An exposed strand edge offers a binder backbone hydrogen bonds, but the side chains around it must be accommodated too. On this target, a KH domain-containing protein from Periweissella, those included acidic glutamates, a basic arginine and a patch of aliphatic residues.

Target sequence: MNEEALKNLVCTIIKPLITKPNVMTVTLTESAANISCIVSVDSSDLGKLIGYGGTTIHAIRELIFSAHLSAGKKVYIEIEALKK

Starting nanobody: DVQLVESGGGVVQPGGSLRLSCVASGYPVSKFDTGWYRQAPGKEREKVAHIKKSGVISYADSAKGRFTISRDESKNTVYLQMNSLRPEDTAAYYCRARDPRLRVAYWGQGTLVTVSS

Folding the sequences together gives this model.
Amino acid sequence: MNEEALKNLVCTIIKPLITKPNVMTVTLTESAANISCIVSVDSSDLGKLIGYGGTTIHAIRELIFSAHLSAGKKVYIEIEALKK
Amino acid sequence: DVQLVESGGGVVQPGGSLRLSCVASGYPVSKFDTGWYRQAPGKEREKVAHIKKSGVISYADSAKGRFTISRDESKNTVYLQMNSLRPEDTAAYYCRARDPRLRVAYWGQGTLVTVSS
């Protein structure tokens, strides 16, 4: 799975869960062993992505990991509120 | 909902001091990795000082010996004491808090620091 495909997967999973999908961004940083995926969303949408006790964000990460399993690098999903 | 509010910025002469505050609400600062970042006009945002949830502290080379980060859990606040200020320290200063368990980060809106004669 290439960089654009990973970005598209992340967007496809997350955008339906949030109320302000148009301001969402995804930034990938790749190293030798890892891919760091930084997802920025509006601050009002963070709670929706985290879920009760973190259950939603854990499920999101598991789904992305399963879809990217054959890529050979670990994908780390970081969520942040948009910078003001 | 987690919110971060910075304060303490202002205009100061070279050699002066300022103390920045980052007050958190909605979650205890004791559970965050917290850092101070700065962005001068036309430059990328850069880390200045960082305190992990565990209490481990680190500084950028430009800040070592002049700046001190600290955390007061009773006030839910992280501070940056800035001494011996120089004109190159002029920037917007931002607080960033990261929950290391959830891997979610929050930013404050920033406070301006201007060091000039």

Numbering ran sequentially along each chain, with no antibody scheme. All structures and binding outcomes were model predictions, and experiments might show otherwise. Each trial substituted residues in the nanobody's CDR3 loop and was compared with the template, the best design up to that point.

## Trial 1: positions 96, 101 and 105

Asparagine went in place of Arg96, lysine in place of Arg101 and phenylalanine in place of Ala105. Arg96 had grazed the target's Glu80, Arg101 had no lasting contact, and Ala105 had formed backbone hydrogen bonds with the target's Ile79 and Ala81.

Predicted affinity rose, and this became the template. Phe105 kept those bonds and lay across Glu78 and Glu80, while Asn96 and Lys101 made no stable contact. The binder's Tyr106 reached Ala81 and its Trp107 bonded to Glu80, as framework contacts with the target's Lys83 and Lys84 disappeared. The ring plausibly helped, though no substitution was isolated.

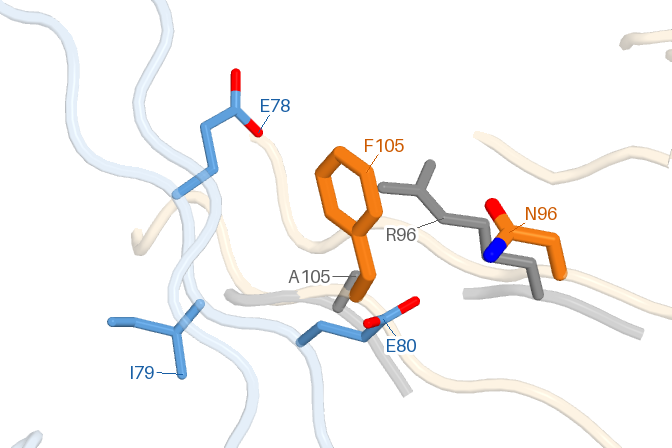
Phenylalanine for Ala105 and asparagine for Arg96, with old side chains gray, new ones orange and the target's Glu78, Ile79 and Glu80 blue. Only one of the repeated predictions is pictured each time, with dashes for its possible hydrogen bonds; the discussion ignores those that don't recur across predictions.

## Trial 2: tyrosine at 105

Tyrosine was put in place of Phe105, which spanned the target's Glu78 and Glu80. The variant scored below the template. Tyr105 retained the backbone bonds and Glu78 but lost Glu80, so the hydroxyl may have shifted the ring.

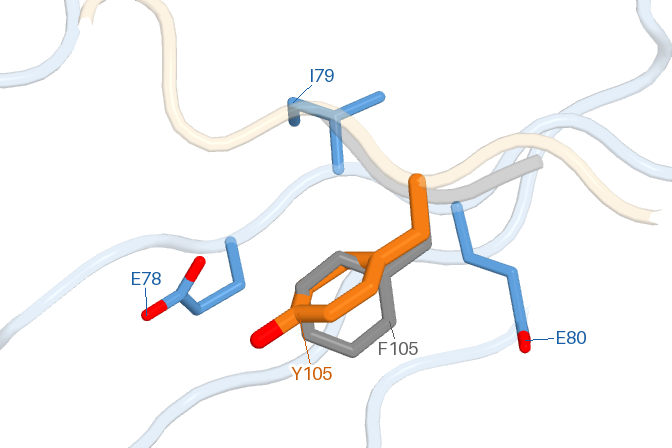
Tyrosine for Phe105, with the target's Glu78, Ile79 and Glu80.

## Trial 3: glutamine at 98

Glutamine in place of Arg98 altered the residue that formed a salt bridge with the target's Glu78. Predicted affinity fell sharply. Neutral Gln98 only brushed Glu78, suggesting that the charge pair mattered.

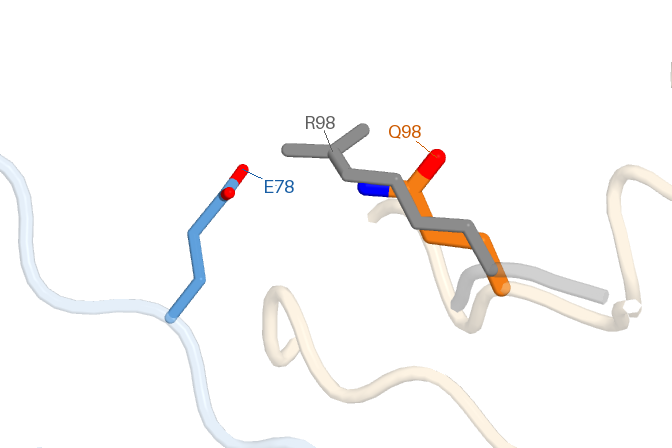
Glutamine for Arg98, with the target's Glu78.

## Trial 4: positions 102, 103 and 105

This trial put phenylalanine in place of Leu102, glutamine in place of Arg103 and serine in place of Phe105. On the target, Leu102 had touched Ile50 and hydrogen-bonded through backbone to Arg61. Arg103 had rested against Arg61 and Glu78 and paired with Ile79's backbone, and Phe105 had covered both glutamates.

The variant was far less likely to bind, by the model. Phe102 added contacts with the target's Gly53 and Gly54, but Gln103 lost Glu78 and Ile79 despite bonding to Arg61, and Ser105 kept only backbone bonds. A weaker hold on the strand was a likely cause, with no single substitution accountable.

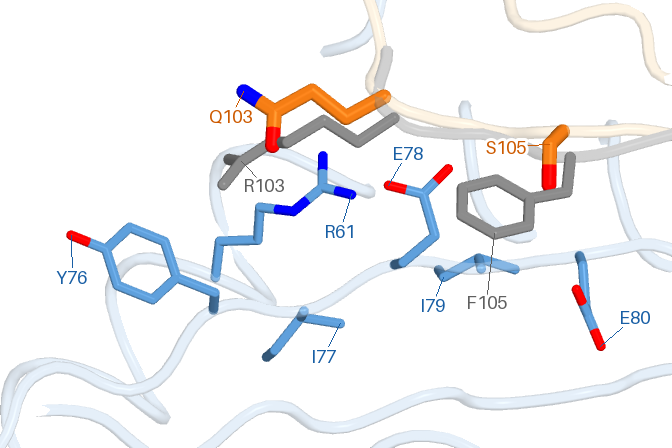
Glutamine for Arg103 and serine for Phe105, with the target's Arg61 and Tyr76 through Glu80.

## Trial 5: valine at 105

Valine was tried in place of Phe105, the ring lying over the target's Glu78 and Glu80. Predicted affinity decreased. Val105 held the backbone bonds and touched Glu78, but was probably too short to reach Glu80 as well.

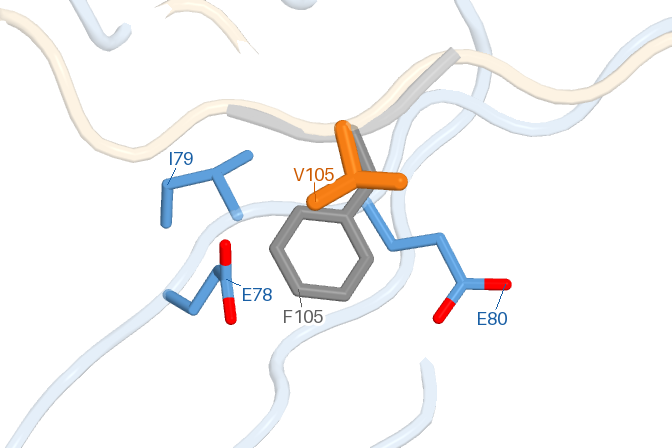
Valine for Phe105, with the target's Glu78, Ile79 and Glu80.

## Trial 6: asparagine at 105

Asparagine in place of Phe105 put an amide where the ring had met the target's glutamates. It scored below the template. Asn105 hydrogen-bonded to Glu78 and Ile79's backbone and touched Glu80, yet these exposed polar bonds, competing with water, apparently could not replace the ring's surface.

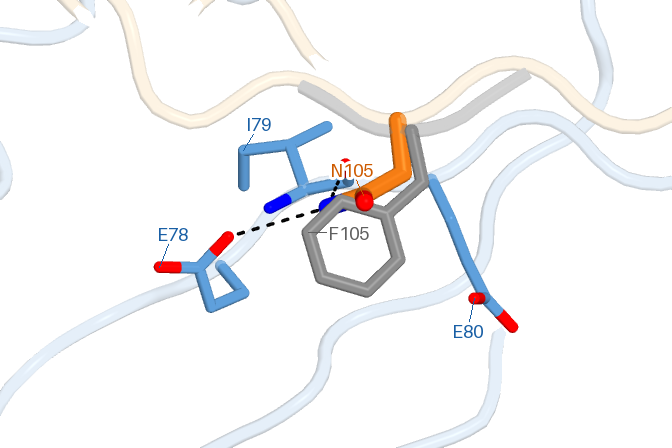
Asparagine for Phe105, with the target's Glu78, Ile79 and Glu80.

## Trial 7: positions 96, 103 and 105

Arginine went in place of Asn96, asparagine in place of Arg103 and alanine in place of Phe105. Asn96 had no lasting contact, while the other two had lain along the target's Glu78–Glu80 stretch, Arg103 also touching Arg61.

Predicted affinity fell steeply, and the model could not place the binder reliably. Shortening both strand-facing side chains may have removed too much surface.

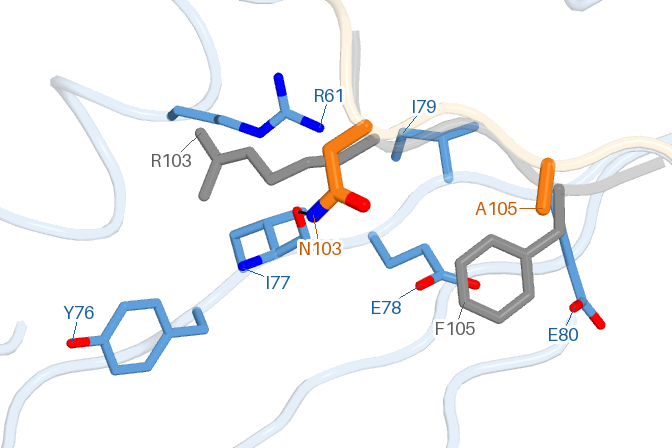
Asparagine for Arg103 and alanine for Phe105, with the target's Arg61 and Tyr76 through Glu80.

## Trial 8: positions 103, 104 and 105

The substitutions were tyrosine in place of Arg103, glutamine in place of Val104 and leucine in place of Phe105. Val104 had nestled against the target's Leu46, Ile50 and Ile79, while its neighbours paired with the strand.

The variant scored far below the template, with no trustworthy binding geometry. An amide would suit that hydrophobic patch poorly, but its effect could not be separated from the others.

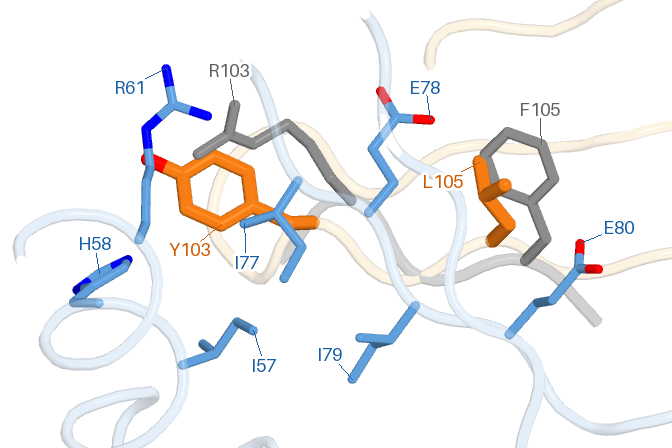
Tyrosine for Arg103 and leucine for Phe105, with the target's Ile57, His58, Arg61 and Ile77 through Glu80.

## Trial 9: lysine at 98

Lysine was put in place of Arg98, the salt-bridge partner of the target's Glu78. Predicted affinity was essentially unchanged, and the template stayed. Lys98 kept the bridge. Together with the glutamine result, this pointed to positive charge as the requirement.

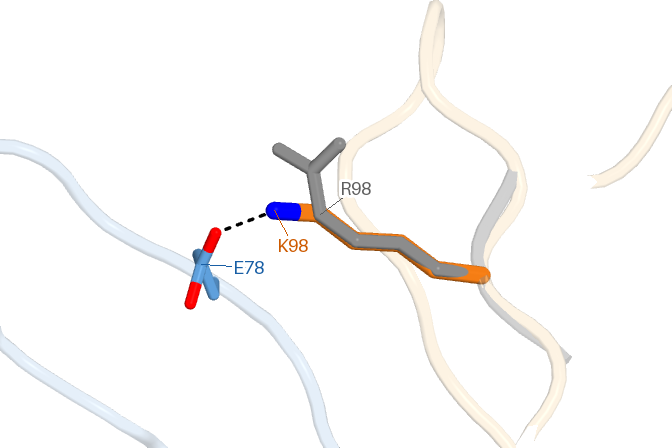
Lysine for Arg98, with the target's Glu78.

## Trial 10: histidine at 105

Histidine in place of Phe105 changed the ring covering the target's Glu78 and Glu80. The variant was less likely to bind, by the model. His105 hydrogen-bonded to Glu78 and touched Glu80, but lost the backbone bond to Ala81, from which the binder's Tyr106 also withdrew. The smaller, polar ring perhaps seated the loop less well.

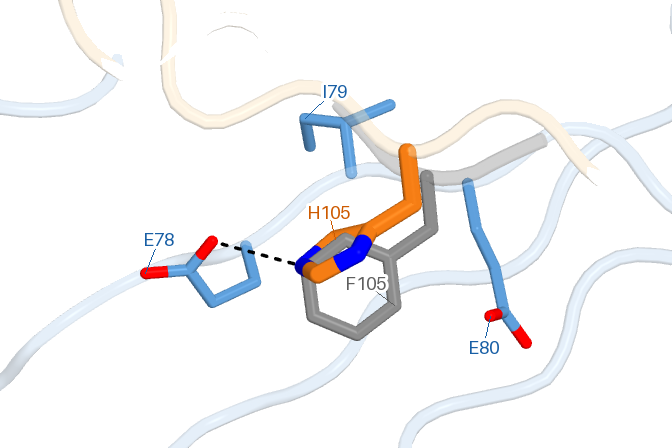
Histidine for Phe105, with the target's Glu78, Ile79 and Glu80.

## Trial 11: leucine at 105

Leucine went in place of Phe105, which contacted both target glutamates. Predicted affinity decreased. Leu105 kept the backbone bonds and Glu80 but missed Glu78, suggesting that hydrophobicity without a broad, flat face was insufficient.

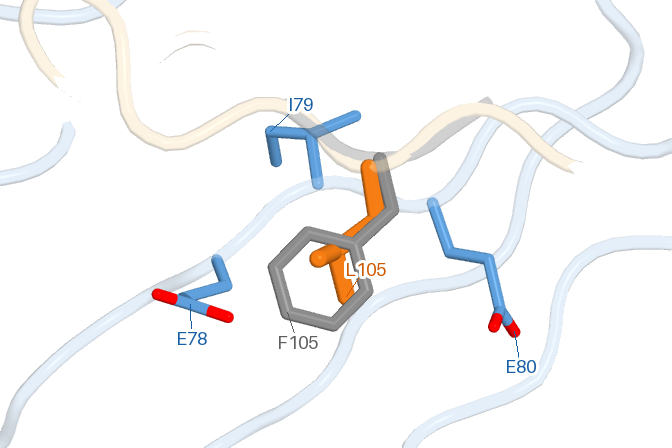
Leucine for Phe105, with the target's Glu78, Ile79 and Glu80.

## Trial 12: positions 98, 104 and 105

This trial combined proline in place of Arg98, glycine in place of Val104 and isoleucine in place of Phe105. These residues had respectively engaged the target's Glu78, its hydrophobic patch and its glutamate pair.

Predicted affinity fell greatly, and the binder's position was uncertain. Losing the charge, the valine side chain and the ring together probably left little to anchor the loop.

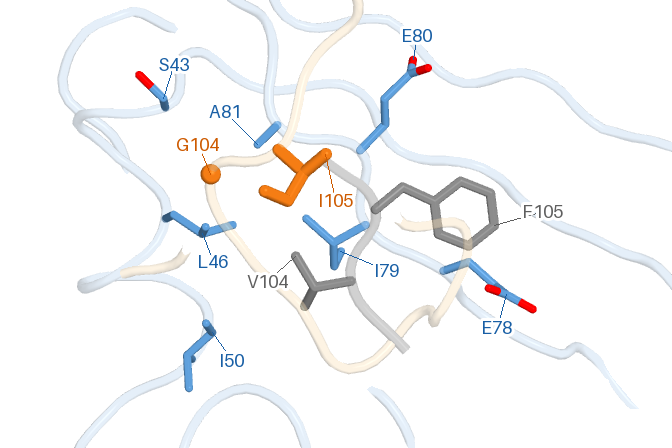
Isoleucine for Phe105 and glycine for Val104, overlaid on the template's pose, with target residues including Leu46, Ile50 and Glu78 through Ala81.

## Trial 13: tyrosine at 102

Tyrosine was tried in place of Leu102, which touched the target's Ile50 and hydrogen-bonded through backbone to Arg61. The variant scored above the template and replaced it. Tyr102 preserved both interactions and reached Gly54. Glycine leaves backbone exposed, which likely offered the ring a close-fitting surface.

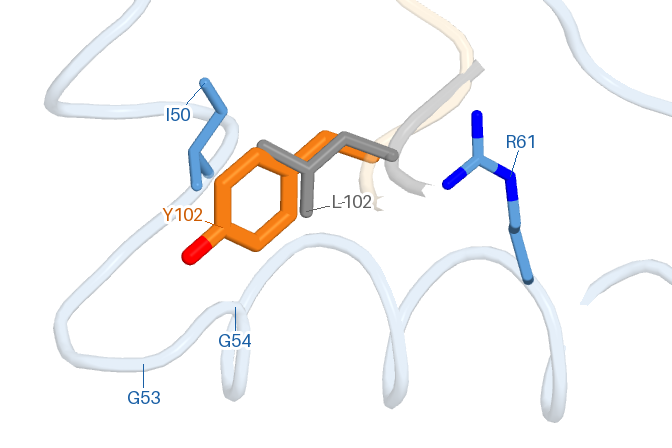
Tyrosine for Leu102, with the target's Ile50, Gly53, Gly54 and Arg61.

## Trial 14: tryptophan at 106

Tryptophan went in place of Tyr106, which rested on the target's Leu46 and Ala81. Predicted affinity increased, and the substitution was carried forward. Trp106 touched the same residues, while the binder's Trp107 lost Glu80. The contacts did not explain the gain, though the larger ring may have buried more nonpolar surface.

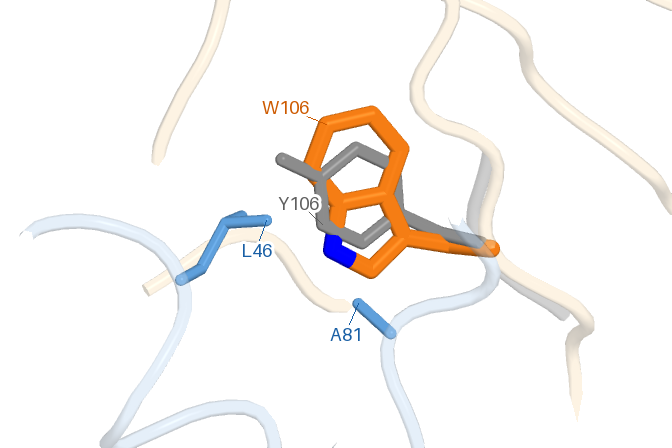
Tryptophan for Tyr106, with the target's Leu46 and Ala81.

## Trial 15: phenylalanine at 106

Phenylalanine was put in place of Trp106, which covered the target's Leu46 and Ala81. Predicted affinity fell. Phe106 had the same partners, again suggesting that ring size made the difference.

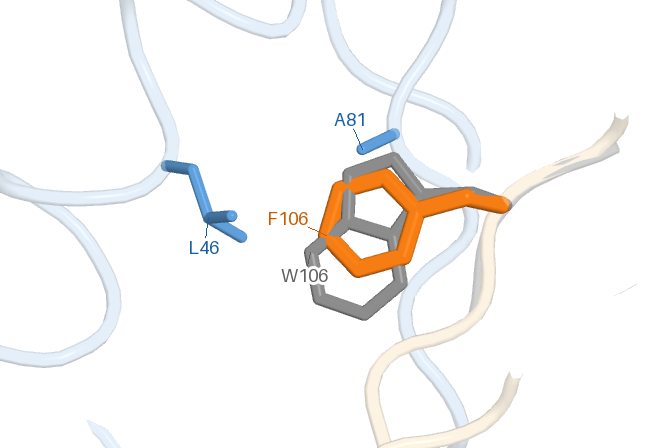
Phenylalanine for Trp106, with the target's Leu46 and Ala81.

## Trial 16: methionine at 103

Methionine was tried in place of Arg103, which paired with the target's Ile79 and touched Glu78 and the like-charged Arg61. The variant scored about level with the template and was not adopted. Met103 kept these contacts without the charge, so a long side chain seemed sufficient.

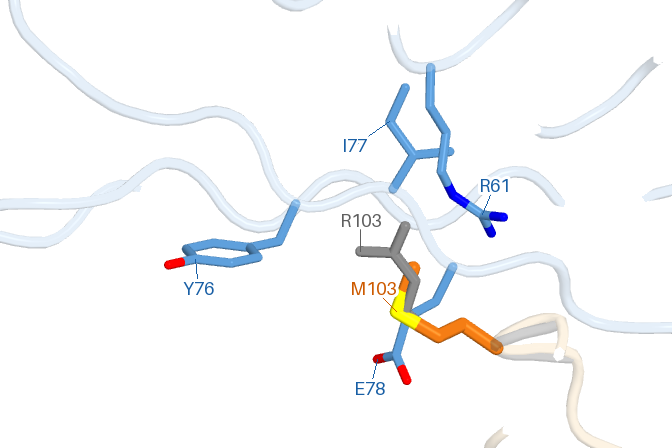
Methionine for Arg103, with the target's Arg61, Tyr76, Ile77 and Glu78.

## Trial 17: glutamine at 105

Glutamine went in place of Phe105, which by now touched the target's Ile38, Glu78, Ile79 and Glu80. The variant was much less likely to bind, by the model. Gln105 retained only Glu80 and the backbone bonds, although the binder's Trp107 regained Glu80. A flexible, polar chain apparently could not cover the strand as the ring had.

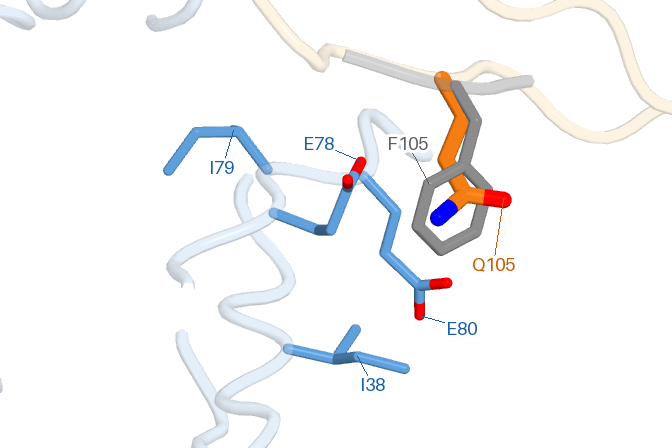
Glutamine for Phe105, with the target's Ile38, Glu78, Ile79 and Glu80.

## Trial 18: positions 103, 105 and 106

Glutamate went in place of Arg103, histidine in place of Phe105 and proline in place of Trp106. On the target, Arg103 had touched Arg61 and Glu78, Phe105 the strand's face, and Trp106 Leu46 and Ala81.

Predicted affinity decreased sharply, and no dependable arrangement emerged. Repulsion from Glu78, lost aromatic surface and a proline-constrained backbone could all have contributed.

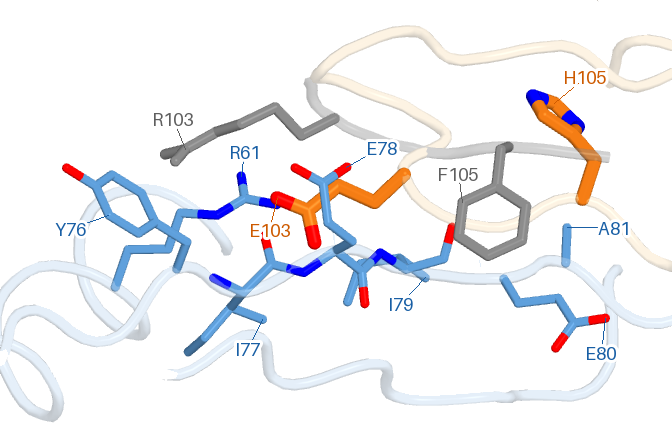
Histidine for Phe105 and glutamate for Arg103, overlaid on the template's pose, with the target's Arg61 and Tyr76 through Ala81.

## The resulting design

The best design came from trial 14 and carried Asn96, Lys101, Tyr102, Phe105 and Trp106. It scored far above the starting nanobody, with a confidently predicted interface.

Final sequence: DVQLVESGGGVVQPGGSLRLSCVASGYPVSKFDTGWYRQAPGKEREKVAHIKKSGVISYADSAKGRFTISRDESKNTVYLQMNSLRPEDTAAYYCNARDPKYRVFWWGQGTLVTVSS

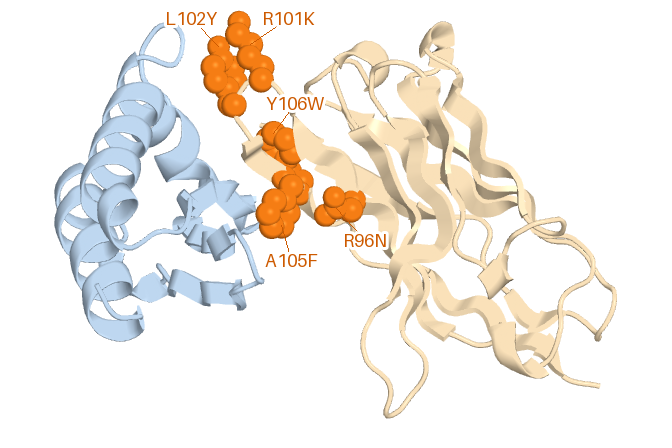
The final complex, with the target pale blue, the binder pale orange and substituted side chains as orange spheres.

The predictions favored a CDR3 whose positions 103 and 105 paired through backbone with the target's Ile79 and Ala81. They favored arginine or lysine at 98 opposite Glu78, tyrosine at 102 against Ile50 and Gly54, and tryptophan at 106 over Leu46 and Ala81. Position 103 accepted arginine or methionine. Valine at 104 suited Leu46 and Ile79, although it was never varied alone. At 105, phenylalanine scored above every replacement tried, even those that hydrogen-bonded to Glu78. The changes to avoid, by the model, were losing the charge at 98, shrinking the ring at 106, putting polar or aliphatic residues at 105, and disrupting several of these contacts at once.